Interviewer: The target is a predicted transcriptional regulator from Chitinophaga terrae.

Target sequence: MVLRPTNGELEILQVLWQYGPSTVRFINDKLNEAKQVVYTSTLKLMQLMAEKGMLEKDESGMKHIYTACLDETATKSYLLNCFVNTTFNGSAGKLILQLLADKNTAKEELEMVKDMLGKLDGFK

Starting minibinder: SEDDEDRRRYRRLMRRFRRRRRRNSNYPLEYAILEHLLIRLWEYFSERGESRDAVILIERLVRKIARR

The two are predicted to dock like this:
């Protein structure tokens, strides 16, 4: 079974990938730098993530230390592949074109982007 | 050299993108997907000796994302 993190779980994984093994207190403090997050909510979610196998908990010390079990590159690659396959019929080039094209994009610029995307044969 | 210059510009663009990700915490899934897309683009083009094309494409993507 492949584990797909939710947005909340991904926020926790991002901190663990950046700072390494950490306590719940450290993770909650980092999350609070961006938005208000109740400590007990972070604790409960990290315990659930450990039960699901996303995190590993080390109980050998006075404070429990959590480590991400999911590899950062593999997880992000999986998320990209899922998104491209479900929304763009497996074509990352279509995703790139969608991101770059808007109503203000000149026709010549759009054609230059399409030419560059044509060089992506085998991309993925 | 030109390859070294392209690599330095790529690294600067990625630092800018990652800094923006921290400031826009509302979209963690979208930023994770976009970050990896940019990394794959760099790797794909640079392996083929076309690092300038990668930088051009990545810069355009980062600018569009920053405008949202």
């Amino acid at each position: 079974m492949v584990l797909r993190p939710t947005n909340g779980e991904l926020e926790i994984l991002q901190v663990l990938w950046q700072y390494g093994p950490s306590t719940v207190r450290f993770i909650n403090d980092k999350l609070n730098e961006a938005k208000q997050v109740v400590y007990t909510s972070t604790l409960k979610l990290m315990q659930l993530m450990a039960e699901k196998g996303m995190l590993e908990k080390d109980e050998s010390g006075m404070k429990h230390i959590y480590t991400a079990c999911l590899d950062e590159t593999a997880t992000k690659s999986y998320l990209l592949n899922c998104f491209v396959n479900t929304t763009f019929n497996g074509s990352a080039g279509k995703l790139i074109l969608q991101l770059l094209a808007d109503k203000n994009t000149a026709k010549e610029e759009l054609e230059m982007v399409k030419d560059m995307l044509g060089k992506l044969d085998g991309f993925k | 050299s030109e390859d070294d210059e392209d690599r330095r510009r790529y690294r600067r663009l990625m630092r800018r993108f990652r800094r923006r990700r921290r400031r826009n915490s509302n979209y963690p899934l979208e930023y994770a997907i976009l970050e990896h897309l940019l990394i794959r683009l760099w790797e794909y083009f640079s392996e083929r000796g076309e690092s300038r094309d990668a930088v051009i494409l990545i810069e355009r993507l980062v600018r569009k994302i920053a405008r949202r």

Designer: Every structure and binding outcome here comes from computation, and none from an experiment.

Interviewer: First, L29I with S51R in the binder: good idea or bad idea?

Designer: Good idea; predicted affinity rises, and this candidate becomes the reference. L29 lay against the target's L10 and L79, while I29 keeps L10 and shifts toward T6 and N7. Position 51 has no steady contact either way, so isoleucine's branched shape is the likelier cause, though it isn't tested alone.

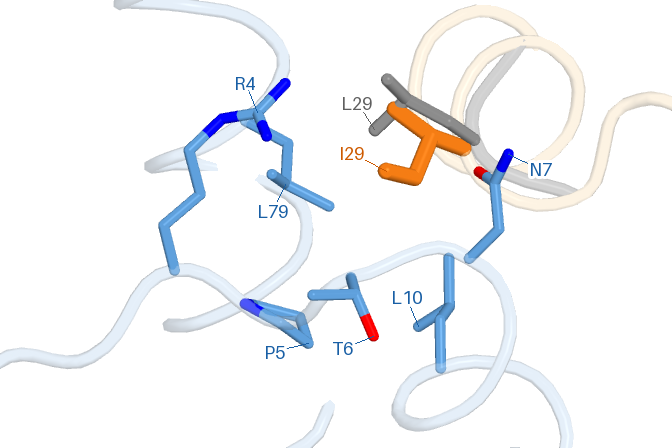
L29I near target T6, N7, L10 and L79, with the old side chain gray, the new one orange and target residues blue. The close-ups each come from a single predicted structure, whose polar contacts are dashed; the discussion ignores those that don't recur across predictions.

Interviewer: Do R21S, I29S and E35W undermine what the reference does well?

Designer: Yes, severely, according to the prediction, which finds no reliable bound arrangement. Serine gives up I29's nonpolar bulk, and tryptophan cannot keep E35's salt bridge to target K76. Either could outweigh removing R21's positive charge near that same lysine.

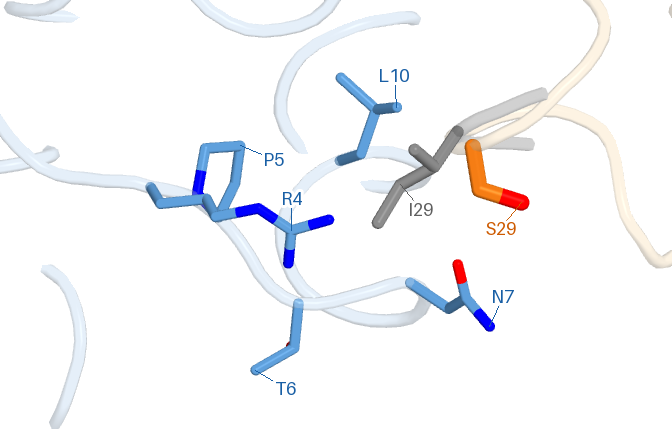
I29S laid onto the reference pose, near target T6, N7 and L10.

Interviewer: Evaluate I29W alone: better, worse or equivalent?

Designer: A worse binder, as modelled. Tryptophan loses target T6 but reaches R4 and L79 and hydrogen bonds to the backbone of P5. Those added contacts don't explain the decline; perhaps a compact side chain simply fits better.

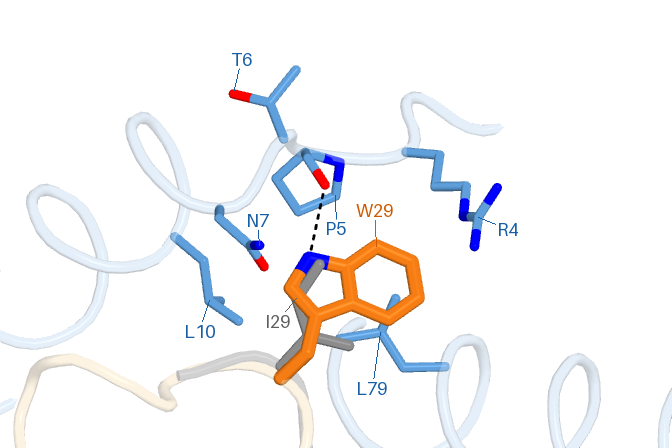
I29W among target R4, P5, T6, N7, L10 and L79.

Interviewer: Which way does affinity move with L37Y?

Designer: Sharply downward in the prediction, with no trustworthy placement of the binder. L37 nestles among the target's L80, L95, I96 and F123. That greasy pocket probably cannot accommodate a larger ring with a polar hydroxyl.

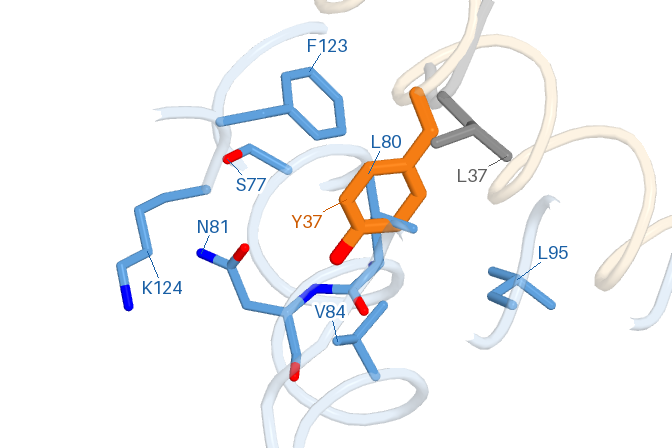
L37Y laid onto the reference pose, near target L80, L95 and F123.

Interviewer: I wonder whether P28S, I33L and L37P make a weaker binder.

Designer: Yes, it is predicted to be far weaker, and its position is uncertain. P28 met target N7 and E11, and I33 met L79, L80 and F83. I suspect L37P most, since proline disrupts a helix and would underfill the pocket, but the mutations can't be separated.

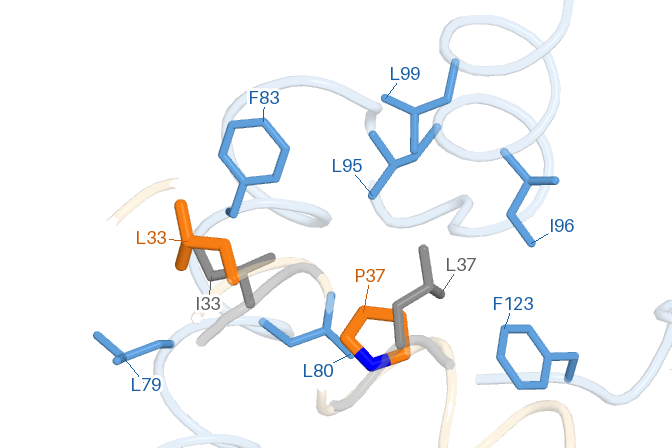
L37P and I33L laid onto the reference pose, near target L79, L80, F83, L95 and I96.

Interviewer: Tell me if P28A compromises binding.

Designer: It doesn't; it strengthens predicted binding and gives a new reference. Alanine trades target E11 for L10, and the backbone at binder positions 26, 28 and 29 now hydrogen bonds to target N7. Unlike proline, alanine has a backbone NH, which plausibly lets N7 cap the start of the binder's second helix.

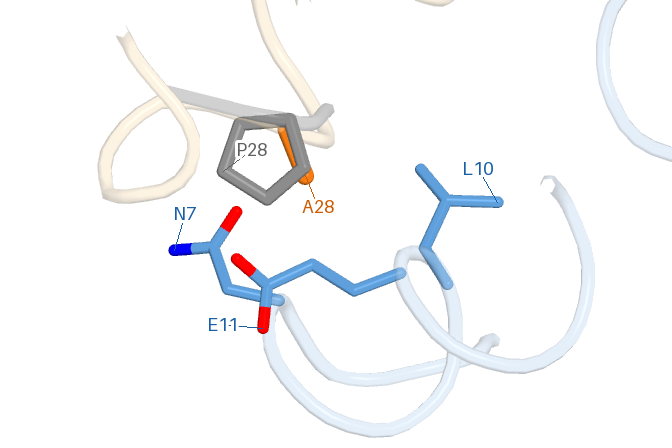
P28A beside target N7, L10 and E11.

Interviewer: R22A with L61G: good idea or bad?

Designer: Bad idea; computed binding collapses, leaving no dependable complex. R22 only grazed target A34, whereas L61 rested against L99 and L100. Glycine removes that nonpolar cover and tends to loosen a helix, making it the likelier culprit.

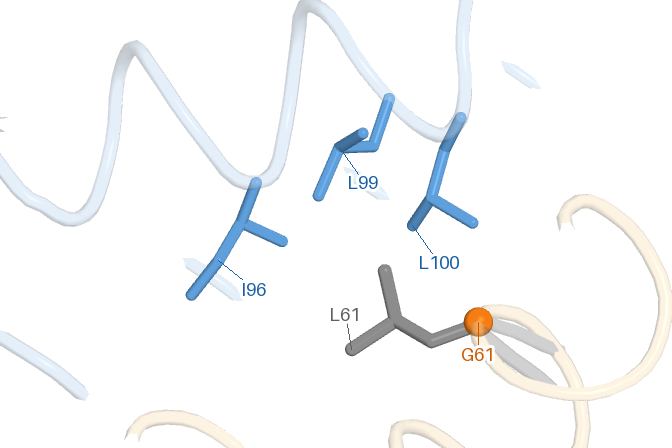
L61G laid onto the reference pose, near target I96, L99 and L100.

Interviewer: Do R21M, H36I and R60L undermine the reference?

Designer: No, they build on it in the prediction, and all are carried forward. M21 removes a like charge near target K76. I36 meets target K76, S77 and L80 as histidine did, with a more hydrophobic surface. L60 gives up the salt bridge to target E109, but the binder's R63 takes it over. Any of these could contribute.

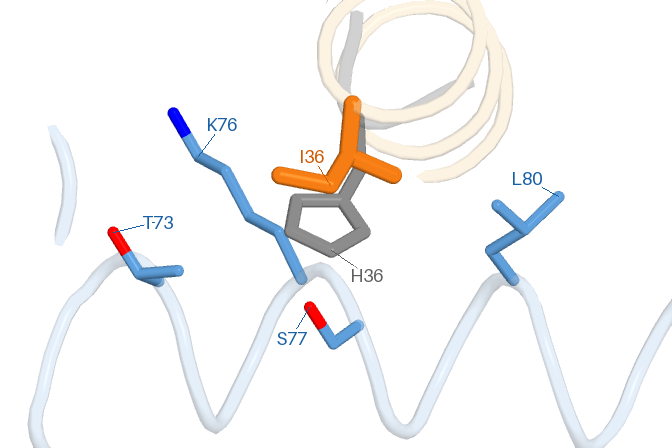
H36I against target K76, S77 and L80.

Interviewer: How would you rate R20L, N26G and R68Q?

Designer: A better binder, as computed, and the new reference. G26 keeps the backbone hydrogen bond to target N7 but loses asparagine's bond to K35, and positions 20 and 68 make no lasting contact. The contacts don't explain the gain, though glycine may ease the loop's turn.

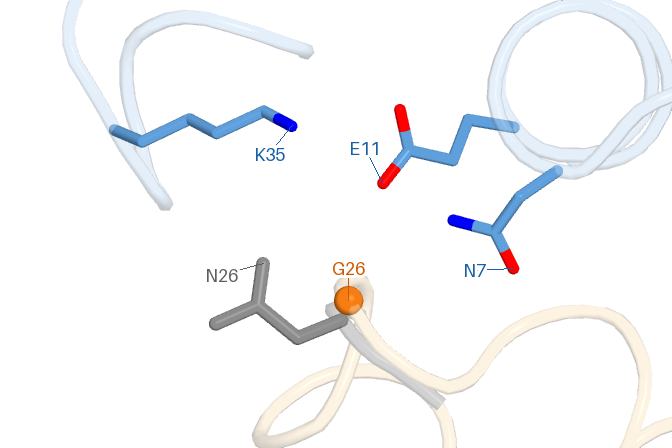
N26G near target N7, E11 and K35.

Interviewer: Where does affinity go with L37I, L61I and K64G?

Designer: Far downward, the prediction says. I37 swaps target L95 for A92, and I61 leaves L99 and L100 for I96 and V113. G64 loses lysine's salt bridge to target D102 and hydrogen bond to T105. Both the altered packing and the missing polar links may matter.

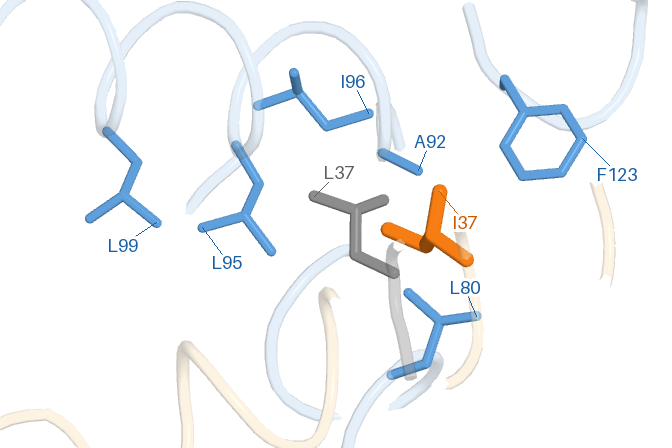
L37I among target L80, A92, L95, I96 and F123.

Interviewer: Might E50D, I56F and L60M weaken the binder?

Designer: Not weaker, just about equivalent as modelled, so the reference stays. F56 adds target M116 to its contact with M112, and M60 sits more snugly against L100, E109 and V113. D50 loses a faint touch on target K119. The extra packing brings no evident net benefit.

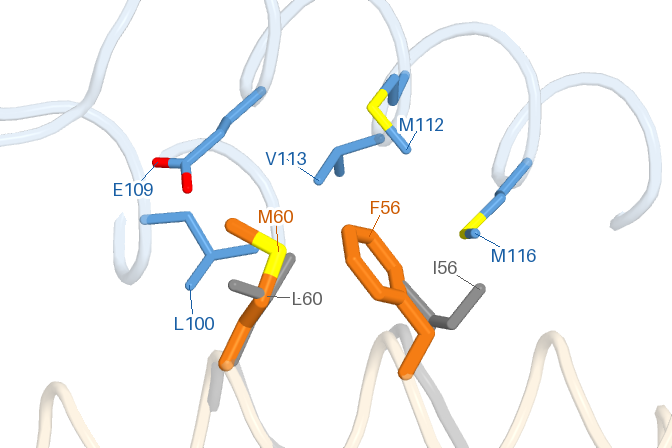
L60M and I56F near target L100, E109, M112, V113 and M116.

Interviewer: Do M21L and S25Y compromise binding?

Designer: Yes, predicted binding is compromised. Tyrosine lies against target E11 and A34 but loses S25's backbone hydrogen bond to N7, while L21 slips away from its light contact with K76. A bulky ring may suit this loop poorly, though neither mutation is isolated.

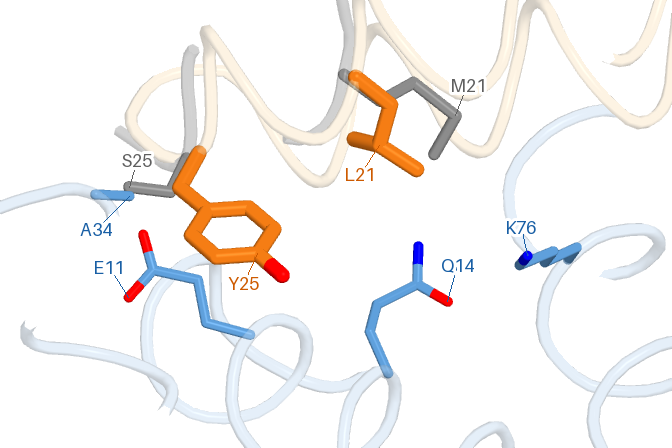
S25Y and M21L near target E11, Q14, A34 and K76.

Interviewer: D4E, R23K and S25P: good idea or bad?

Designer: Neither, really. Computed binding holds steady, and the reference is unchanged. Positions 4 and 23 stay clear of the target. P25 leans on target A34 and K35 and also loses the N7 bond, so that loss alone probably doesn't explain the previous candidate.

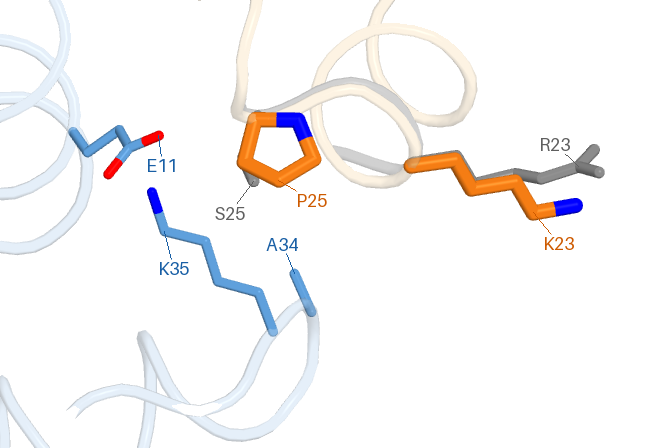
S25P and R23K with target E11, A34 and K35.

Interviewer: Does R40Q undermine the reference?

Designer: No, it keeps pace in the prediction, without replacing it. Glutamine retains the hydrogen bond to target S77 and the contact with F123, but lets go of N81 and L80. Arginine's charge and reach appear dispensable here.

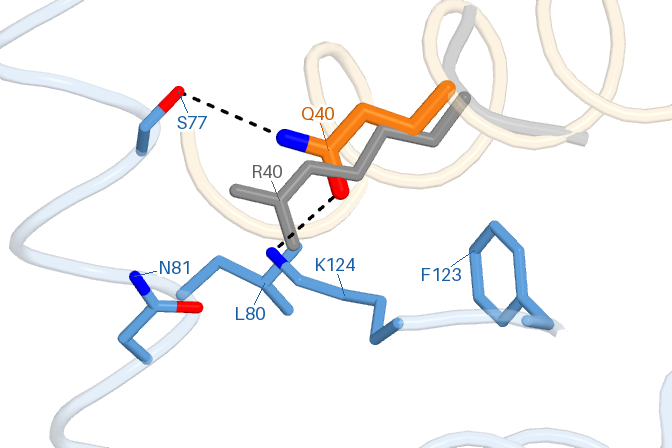
R40Q near target S77, L80, N81 and F123.

Interviewer: Evaluate A28V with L37Y.

Designer: A much worse binder, as predicted, with no convincing docked structure. Valine adds bulk where A28 meets target N7 and L10. But L37Y had this effect by itself, presumably by crowding its pocket, so we learn little about valine.

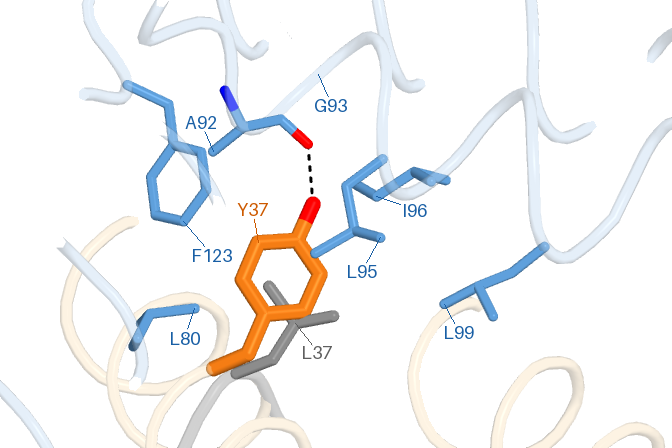
L37Y amid target L80, A92, L95, I96 and F123.

Interviewer: Which direction does affinity take with A28M, R40K and L57S?

Designer: Steeply downward, as modelled. M28 keeps the backbone bond to target N7 and adds contact with E11. K40 loses the hydrogen bonds to target S77 and N81, and S57 loses V113 while keeping M116. A small polar residue facing that hydrophobic surface could be costly, but the blame can't be assigned.

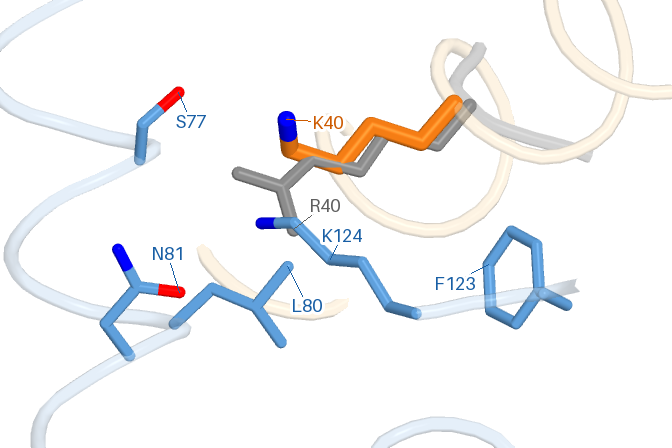
R40K near target S77, L80, N81 and F123.

Interviewer: Could you tell me whether Y44A makes a weaker binder?

Designer: Not weaker; predicted stronger, in fact, and it becomes the reference. Tyrosine hydrogen bonded to the backbone of target K119 and lay across L120, G122 and F123. Alanine keeps only L120, but the binder's R48 takes over the K119 bond and F45 reaches target M116. Removing the ring seems to let its neighbours settle closer.

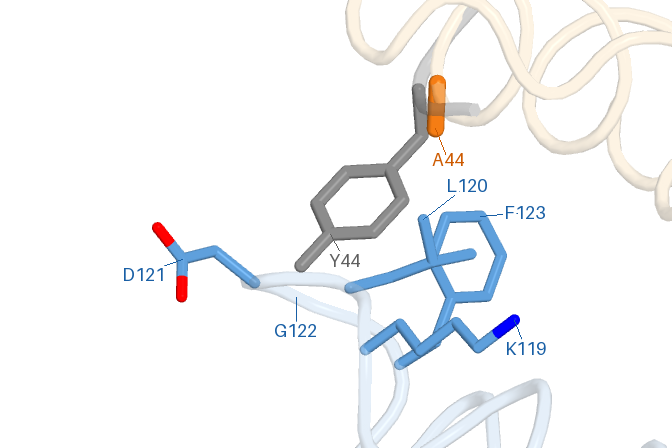
Y44A beside target K119, L120, G122 and F123.

Interviewer: Tell me if L34R compromises binding.

Designer: No, predicted binding is intact, though no better, so leucine stays. L34 rested on target L99, which arginine only brushes. This position probably lies at the rim, where a charge can point toward water.

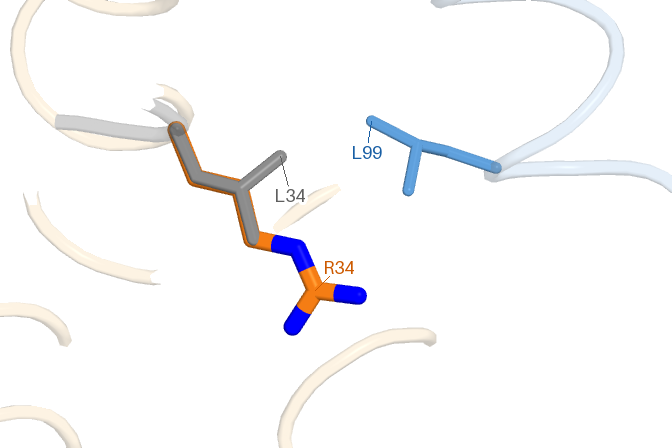
L34R beside target L99.

Interviewer: Which design comes out best overall?

Designer: The Y44A candidate, predicted to bind far better than the start, with a confidently modelled interface. It carries R20L, R21M, N26G, P28A, L29I, H36I, Y44A, S51R, R60L and R68Q.

Its sequence: SEDDEDRRRYRRLMRRFRRLMRRNSGYAIEYAILEILLIRLWEAFSERGERRDAVILIELLVRKIARQ

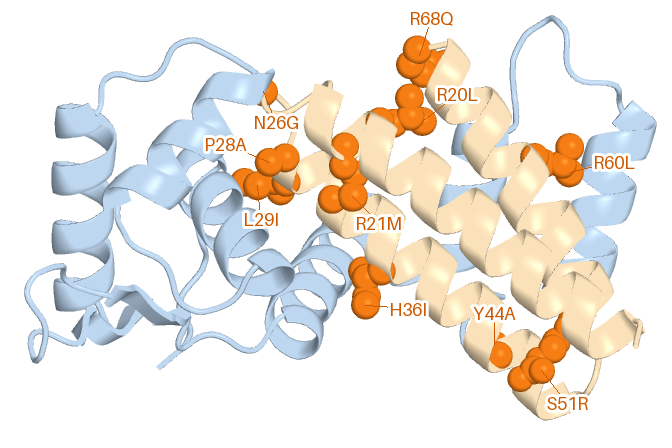
The final complex, with the target pale blue, the binder pale orange and side chains that differ from the start as orange spheres.

Interviewer: So what does this target want from a binder?

Designer: The predictions favor a nonpolar core from the binder's second and third helices. L37 fills the pocket formed by target L80, L95, I96 and F123, flanked by the binder's I33, I36 and L41. Binder L57 and L61 cover target V113, L117, L99 and L100. At one end, they favor alanine at 28 and isoleucine at 29, with backbone free to hydrogen bond to target N7. At the other, they favor a small residue at 44, with F45 and R48 meeting target M116 and K119.

Around the edge, the best model pairs binder E35 with target K76, E50 and D53 with K119, and K64 with D102, though none of these salt bridges is tested alone. Position 40 accepts arginine or glutamine, both bonding to target S77, and position 34 tolerates a charge.

The predictions argue against tyrosine at 37 and tryptophan at 29. Less certainly, since other mutations came along, they disfavor proline or isoleucine at 37, serine at 29 or 57, and glycine at 61 or 64. Fit appears to matter more than added contact.